# Side-chain replacements in a minibinder against a RES domain protein

The target is a RES domain-containing protein from Hyphomicrobiales.

Target sequence: MRIWRISNHADLSGIGGTYHAGRWNHLGRRIVYCAEHPALAMLELLVHFDLEDLPETYQLLEIDVPDRLAVEPVNLPSGWKDDPAISREAFEAFCHQGDAPVMRVPSIIMPHCFNLLINPAHPEHAKQSIVSAEMHPLDPRFLK

Starting binder: MRSKLAKALKDEAYFDGQAEEIDEELYEQLVEAYAEEGITEDELIEILKKDPELFAEYVMEVYEELQ

Folding the sequences together gives this model.
């Protein structure tokens, strides 16, 4: 499958998780946040930036993941949308179980859409690869 | 933006949609703790860019003290 990430860093190291906690990662947990579609990756970017902080350009990463290596979590408790401790523990447990390198999860911001969370510490991490990294201008109508 | 470091974190990390807002209190305390050691906010930002693993060690140390 092809999955998508907007990032200034064209790598799959997940280093940001070591110094910043996200919805799906405890502080210190390496993670790569990806979307199932480039439009979803853009939407996720836009909800986190104030208008004054929006970049004039963005780097779009196209990432190849073998279909068998992306799986849904065994258990995602209800209430995870309201409590990031639940979602963070879900990814932590997924990493400890180690059956697959990529966890497929619902998007919190767009119904019927999914995001892909890469565990860079998984033995099969090298089977995911960046197939393109393209700089694009952000549509100026977002900057108004 | 409450600090230069908070803005630099946002620019460096690019958290796709599942990321939480930056915990500004944590990073403000990082800046304060390291100012007492003679390390400026600009030097912390340079460490974030050039040695993110060392930056992560600094963050974890401050985080653990707050627990």
């Amino acid at each position: 499958m092809r999955i998508w990430r907007i990032s200034n860093h064209a790598d799959l190291s997940g280093i940001g998780g070591t110094y910043h906690a996200g919805r799906w990662n405890h502080l210190g947990r390496r993670i790569v946040y990806c979307a199932e579609h480039p439009a979803l990756a853009m939407l996720e970017l836009l909800v986190h930036f104030d208008l004054e902080d929006l970049p004039e350009t963005y780097q779009l990463l196209e990432i190849d993941v073998p279909d068998r290596l992306a799986v849904e979590p065994v258990n995602l408790p209800s209430g995870w949308k309201d409590d990031p401790a639940i979602s963070r523990e879900a990814f932590e447990a997924f990493c400890h179980q180690g059956d697959a390198p990529v966890m497929r999860v619902p998007s919190i911001i767009m119904p019927h859409c999914f995001n892909l969370l890469i565990n860079p510490a998984h033995p099969e991490h090298a089977k995911q690869s960046i197939v393109s990294a393209e700089m694009h201008p952000l549509d100026p109508r977002f900057l108004k | 933006m409450r600090s230069k470091l908070a803005k630099a974190l946002k620019d460096e990390a690019y958290f796709d949609g599942q990321a939480e807002e930056i915990d500004e209190e944590l990073y403000e305390q990082l800046v304060e703790a390291y100012a007492e050691e003679g390390i400026t906010e600009d030097e912390l930002i340079e460490i974030l860019k050039k040695d993110p693993e060392l930056f992560a060690e600094y963050v974890m140390e401050v985080y653990e003290e707050l627990q």

All structures and outcomes here come from computer prediction, and none has been confirmed by experiment.

## Step 1: L9V

Binder Leu9, in helix 1, rests against target Tyr19. Is L9V a good or a bad idea for binding?

Prediction: A good idea; affinity rises. Val9 keeps Tyr19 and also meets target His20, so the shorter hydrophobic side chain may fit better beside these rings. L9V joins the running best.

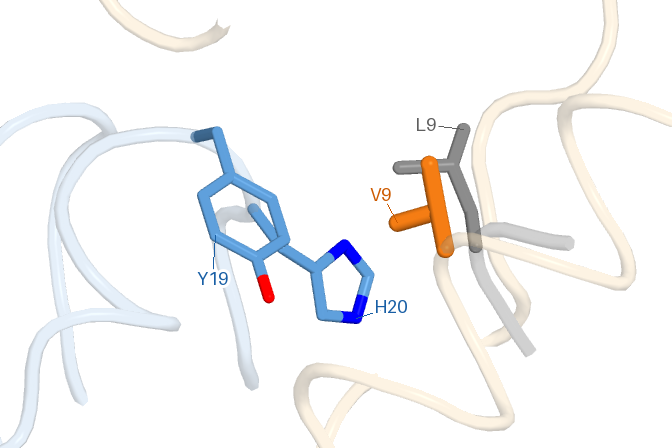
L9V beside Tyr19 and His20, with the old side chain gray, the new one orange and target residues blue. Each close-up shows one of several predicted models, with close polar atoms joined by dashes; a bond that most other predictions lack is treated as absent in the text.

## Step 2: E12Y, G17S, A56Q

Binder Glu12 in helix 1 hydrogen-bonds to target His9, loop residue Gly17 has no stable partner, and Ala56 in helix 4 lies against target Thr18 and Tyr19. Do these replacements make it bind better?

Prediction: No, it binds much worse. Tyr12 contacts target His9 and Tyr19 without the hydrogen bond, Ser17 meets target Gly16, and Gln56 keeps alanine's partners. The lost bond or the added bulk could be responsible. The running best stands.

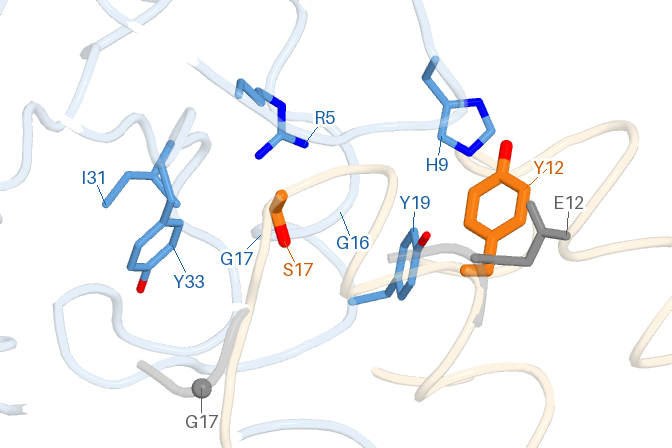
G17S and E12Y near target His9, Gly16 and Tyr19, with the old binder overlaid on the new pose.

## Step 3: E12A, Q18W, E53S

Binder Glu12 bonds to target His9, and loop residue Gln18 touches target Tyr33 and Glu44. Glu53 in helix 4 contacts target Ile15 and forms a salt bridge with Arg30. Where does this variant stand relative to the running best?

Prediction: Far behind, so it is dropped. The binder shifts: Ala12 has no lasting contact, Trp18 additionally reaches target Asn115, and Ser53 moves to target Asn8 and His9. Binder Asp11 ends up near the like-charged target Asp53. Removing two acidic anchors while enlarging the loop may unseat the binder.

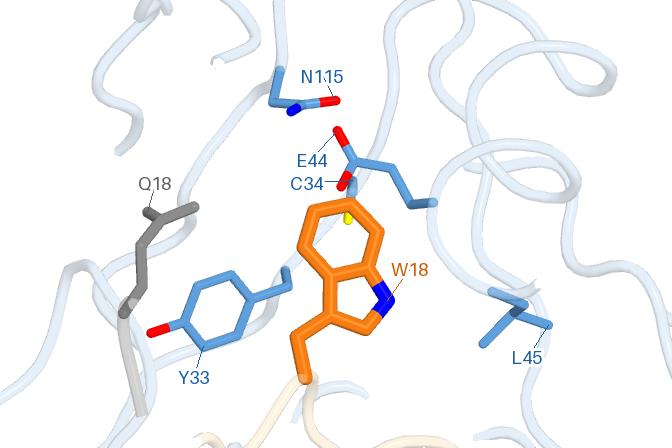
Q18W near target Tyr33, Glu44 and Asn115, with the old binder overlaid on the new pose.

## Step 4: Y14I, F15G, Q18G

In the binder's loop, Tyr14 grazes target Phe49, Phe15 lies against target Ile6, Ser7, Asn8 and Leu45, and Gln18 against target Tyr33 and Glu44. Do these replacements give better affinity than the running best has?

Prediction: Yes, better affinity. Ile14 settles against target Phe49, the Gly15 backbone hydrogen-bonds to target Arg5, and Gly18 only brushes target Tyr33. A slimmer, more flexible loop plausibly brings its backbone closer, though no single replacement can be credited. All three are kept.

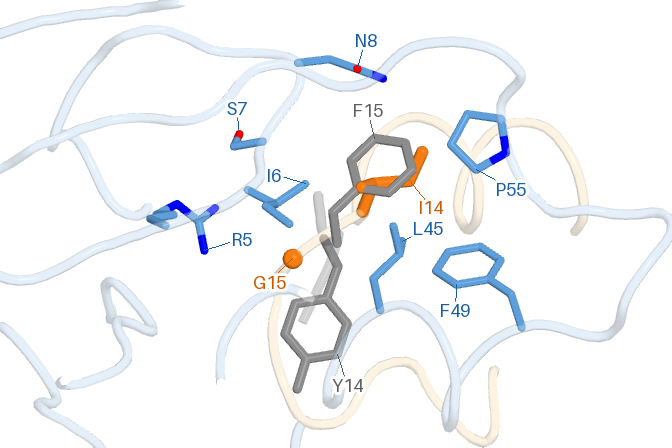
Y14I and F15G near target Arg5, Ile6, Leu45 and Phe49.

## Step 5: K10F, I14Y, E53N

Binder Lys10 in helix 1 and Ile14 both touch target Phe49, while Glu53 contacts target Ile15 and pairs with Arg30. Which direction does binding move with these replacements?

Prediction: Sharply downward. Phe10 meets target His48 and Phe49, and Tyr14 spreads across target Ile6, Asn8, Leu45 and Phe49, hydrogen-bonding to Asn8. However, binder Gly15 loses its bond to target Arg5, and Asn53 offers Arg30 only a neutral hydrogen bond. The rings may push the loop out of place. None is kept.

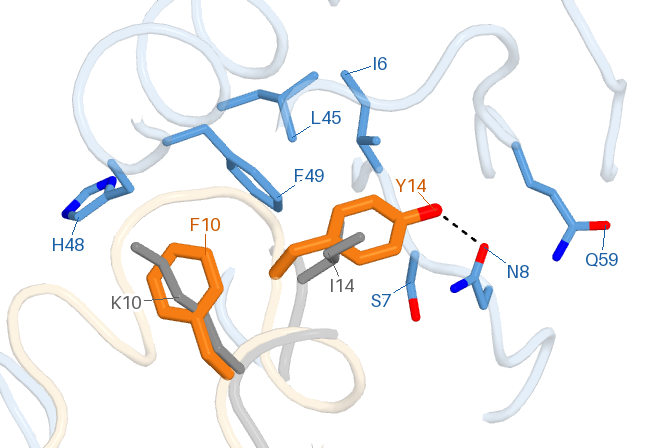
I14Y and K10F near target Asn8, Leu45, His48 and Phe49.

## Step 6: K10Q, A19G, E65A

Binder Lys10 lies against target Phe49, loop residue Ala19 skims target His20, and Glu65 in helix 4 has no stable target partner. Is this variant a poorer binder than the running best?

Prediction: No, it is a better binder, and becomes the running best. Gln10 retains Phe49, and Ala65 stays clear of the target. The Gly19 backbone hydrogen-bonds to target His48, and binder Glu20 gains a salt bridge with target Arg23. Glycine may let the loop bend toward both, although its effect is not isolated.

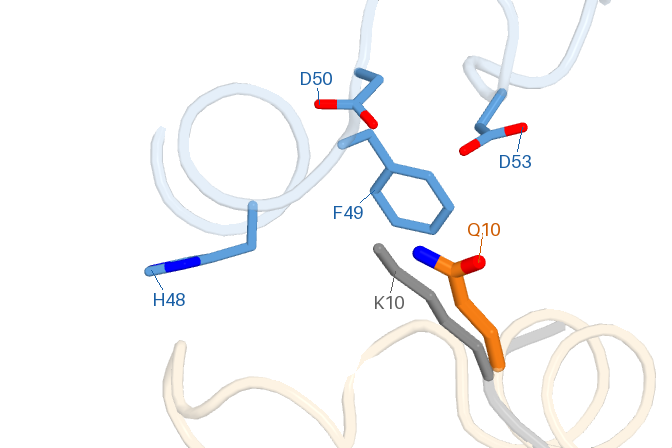
K10Q near target His48, Phe49, Asp50 and Asp53.

## Step 7: I14H

Binder Ile14 sits against target Phe49. Is I14H a good or a bad idea for binding?

Prediction: A bad idea; binding drops steeply. His14 touches target Ile6, Leu45 and Phe49, but backbone hydrogen bonds vanish between binder Asp11 and target Asn8, and between binder Gly17 and target Arg23. A polar ring probably suits this hydrophobic patch less than a branched aliphatic group does, in keeping with the tyrosine variants. Ile14 stays.

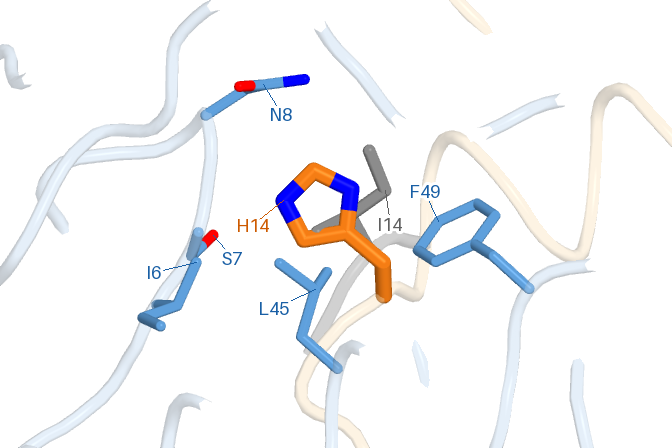
I14H near target Ile6, Leu45 and Phe49.

## Step 8: D16L, E20D, F55L

In the binder's loop, Asp16 forms a salt bridge with target Arg5, and Glu20 forms one with target Arg23 while touching Gly22. Phe55 in helix 4 rests on target Tyr19. Do these replacements improve binding?

Prediction: No, it binds far worse. Leu16 meets target Tyr33, the shorter Asp20 touches target Arg23 without a salt bridge, and Leu55 loses Tyr19. Giving up both charge pairs and an aromatic contact probably outweighs a new bridge from binder Arg2 to target Asp50. The running best is unchanged.

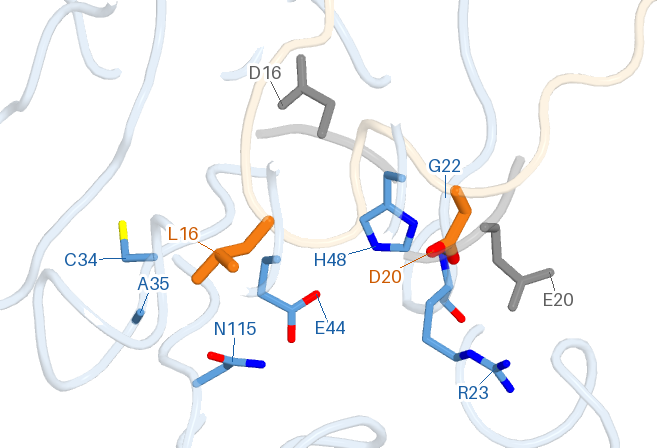
D16L and E20D near target Gly22, Arg23 and Glu44, with the old binder overlaid on the new pose.

## Step 9: D16A, E21H, F55L

Binder Asp16 pairs with target Arg5, loop residue Glu21 only grazes target His20, and Phe55 contacts target Tyr19. Where does this variant stand against the running best?

Prediction: Far behind, and it is set aside. Ala16 lies against target Ile6 and Leu45, with a backbone hydrogen bond to Ile6, and His21 meets target His48. The Arg5 bridge, position 55's contact with Tyr19 and binder Gly17's bond to target Arg23 all disappear, as in step 8, which suggests a shared cause.

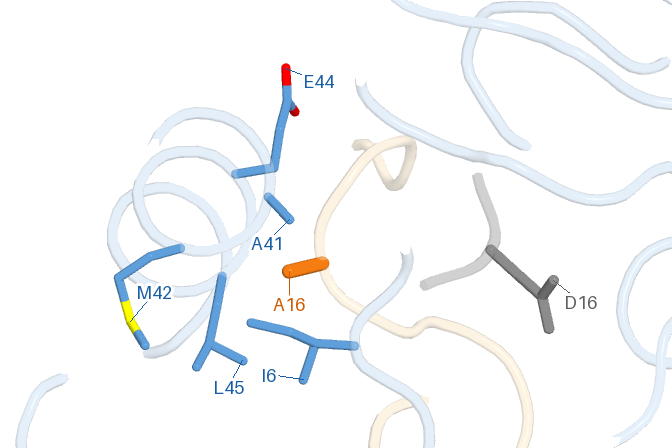
D16A near target Ile6, Glu44 and Leu45, with the old binder overlaid on the new pose.

## Step 10: E20L, E21R, F55W

Binder Glu20 touches target Gly22 and pairs with Arg23, Glu21 brushes target His20, and Phe55 lies on target Tyr19. Does this variant have better affinity than the running best?

Prediction: No, much poorer affinity. Leu20 contacts target Gly22, Arg23 and Pro84 but cannot pair charges, and Trp55 keeps Tyr19. Arg21 bridges to target Asp50 and bonds to the backbone of target Val47 and Phe49, while binder Glu12 and Gly19 lose their backbone bonds. The new interactions may pull the loop from a better position. The variant is discarded.

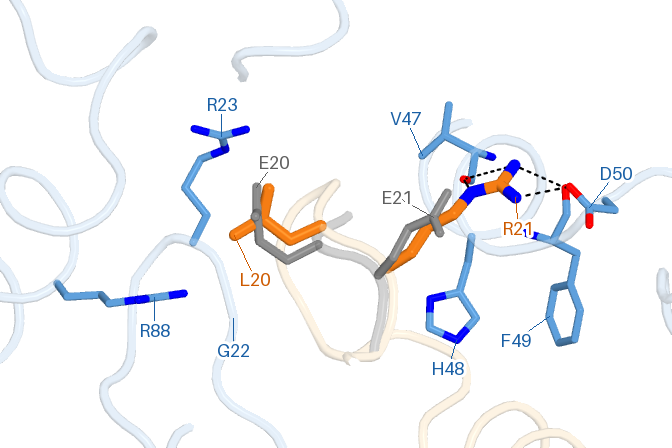
E20L and E21R near target Arg23, His48, Phe49 and Asp50.

## Step 11: G15V

The backbone of binder Gly15 hydrogen-bonds to target Arg5. Which way does binding move with G15V?

Prediction: Steeply downward. Val15 makes only glancing contact with target Arg5, Ile6, Ser7, Tyr33 and Leu45. The Arg5 bond goes, as do the backbone bonds of binder Asp11, Glu12 and Gly17. Since the earlier Phe15 also lacked that bond, a bulky side chain here likely holds the loop off the target strand. Gly15 remains.

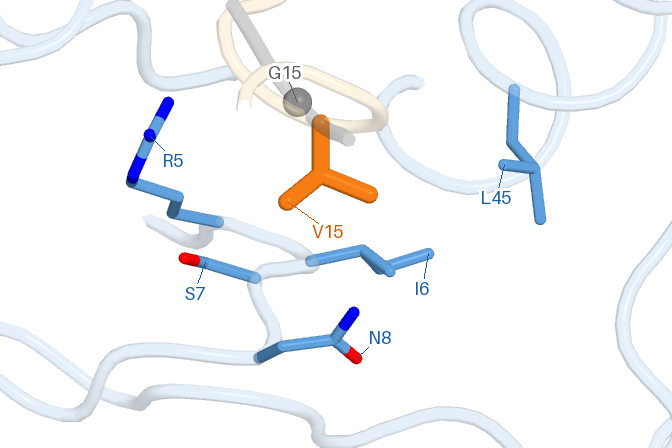
G15V near target Arg5, Ile6, Ser7 and Leu45.

## Step 12: K7H, E12L, E53Y

Binder Lys7 in helix 1 forms a salt bridge with target Asp53. Glu12 bonds to target His9 through side chain and backbone, and binder Glu53 touches target Ile15 and pairs with Arg30. Is this variant a poorer binder than the running best?

Prediction: Yes, a far poorer binder, so it is not kept. His7 hardly reaches target Asp53, Leu12 stays against His9 with only the backbone bond, and Tyr53 retains only Ile15. Each replacement removes a charged group's interaction, and packing apparently cannot compensate.

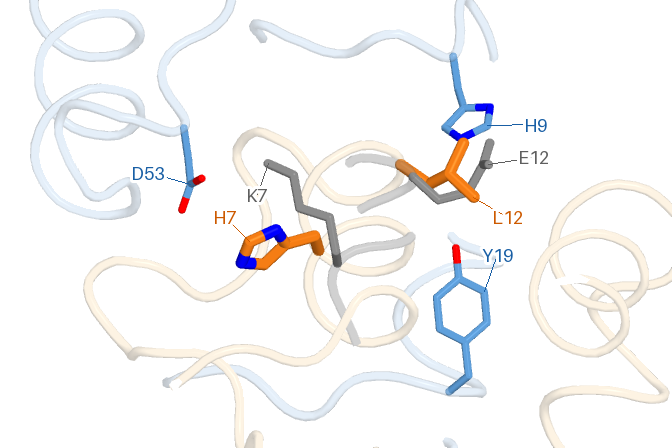
E12L and K7H near target His9, Tyr19 and Asp53.

## Step 13: D16E, E53A, Y63F

Binder Asp16 pairs with target Arg5, Glu53 contacts target Ile15 and pairs with Arg30, and Tyr63 in helix 4 lies on target Leu27. Are these replacements a good or a bad idea?

Prediction: A bad idea; binding falls sharply. Glu16 preserves the Arg5 bridge and adds target Gly16, and Phe63 keeps Leu27. Ala53 loses Arg30 and scarcely reaches Ile15, making it the likeliest cause, though the longer Glu16 could contribute. The running best holds.

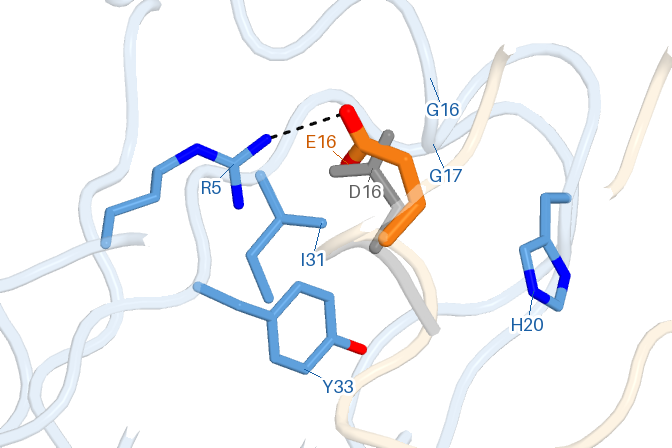
D16E near target Arg5, Gly16 and Tyr33.

## Step 14: D16S, G17S, G19L

Binder Asp16 pairs with target Arg5, while the backbones of Gly17 and Gly19 bond to target Arg23 and His48, respectively. Do these replacements make it bind better?

Prediction: No, it binds much worse. Ser16 only skims target Arg5 and its surroundings, Ser17 meets target Tyr33 and Glu44, and Leu19 lies against target Arg23 and His48. The salt bridge and both backbone bonds are gone, perhaps because the loop needs both its charge and glycine's flexibility. None carries forward.

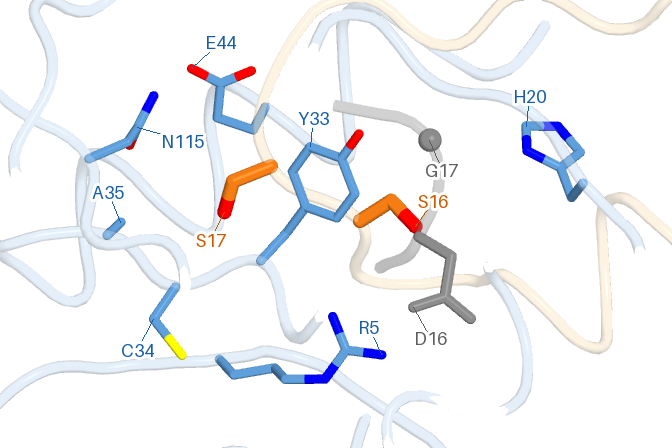
D16S and G17S near target Arg5, Tyr33 and Glu44.

## Step 15: A56M

Binder Ala56 sits against target Thr18. Where does A56M stand relative to the running best?

Prediction: Far behind. Met56 still touches Thr18, and the contacts do not explain the drop. Helix 4 may need a small residue here to lie close to the target, which would also fit Gln56 in step 2. Ala56 is retained.

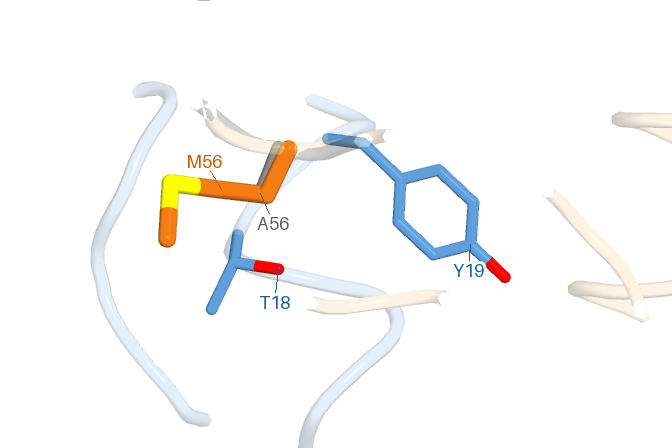
A56M beside target Thr18 and Tyr19.

## Step 16: L48F

Binder Leu48, in helix 3, rests against target Tyr19. Does L48F give better affinity than the running best has?

Prediction: No, poorer affinity. Phe48 keeps Tyr19, but farther away binder Gly19 loses its bond to target His48 and Glu20 gains a backbone bond to target His20. The larger ring may nudge the binder's seating, though the link is uncertain. Leu48 stays.

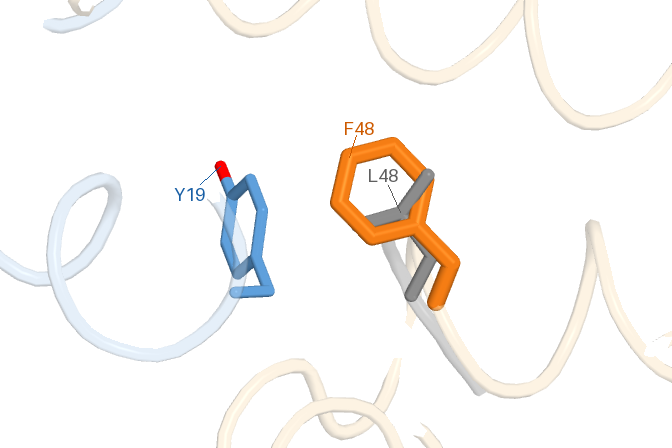
L48F beside target Tyr19.

## What the target wants from a binder

The overall best comes from step 6 and carries L9V, K10Q, Y14I, F15G, Q18G, A19G and E65A. It is predicted to bind far better than the starting design, with a confidently modelled interface.

Final binder: MRSKLAKAVQDEAIGDGGGEEIDEELYEQLVEAYAEEGITEDELIEILKKDPELFAEYVMEVYEALQ

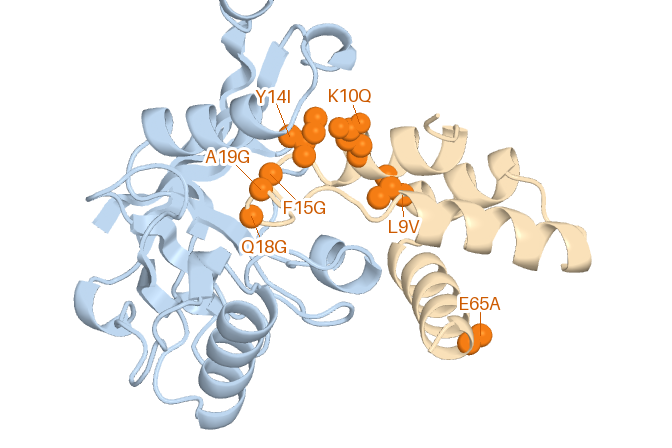
The final complex, with the target pale blue, the binder pale orange and side chains that differ from the start as orange spheres.

The predictions favor a slim, glycine-rich loop. The backbones of binder Gly15, Gly17 and Gly19 bond to target Arg5, Arg23 and His48, while aliphatic Ile14 rests on target Phe49 alongside Gln10.

They also favor complementary polar groups: binder Asp16, Glu20 and Glu53 opposite target Arg5, Arg23 and Arg30, binder Arg2 and Lys7 opposite target Asp53, and binder Glu12 at target His9. This evidence is less direct, because these positions are changed only in combinations or, for Arg2, not at all.

Hydrophobic packing centers on target Tyr19, met by binder Val9, Leu48, Phe55 and Val59. Small Ala56 faces target Thr18, and binder Val59, Met60 and Tyr63 cover target Leu27.

The predictions argue against a ring at binder position 14, extra bulk at 15, 48 or 56, and trading salt bridges or backbone hydrogen bonds for more side-chain contact.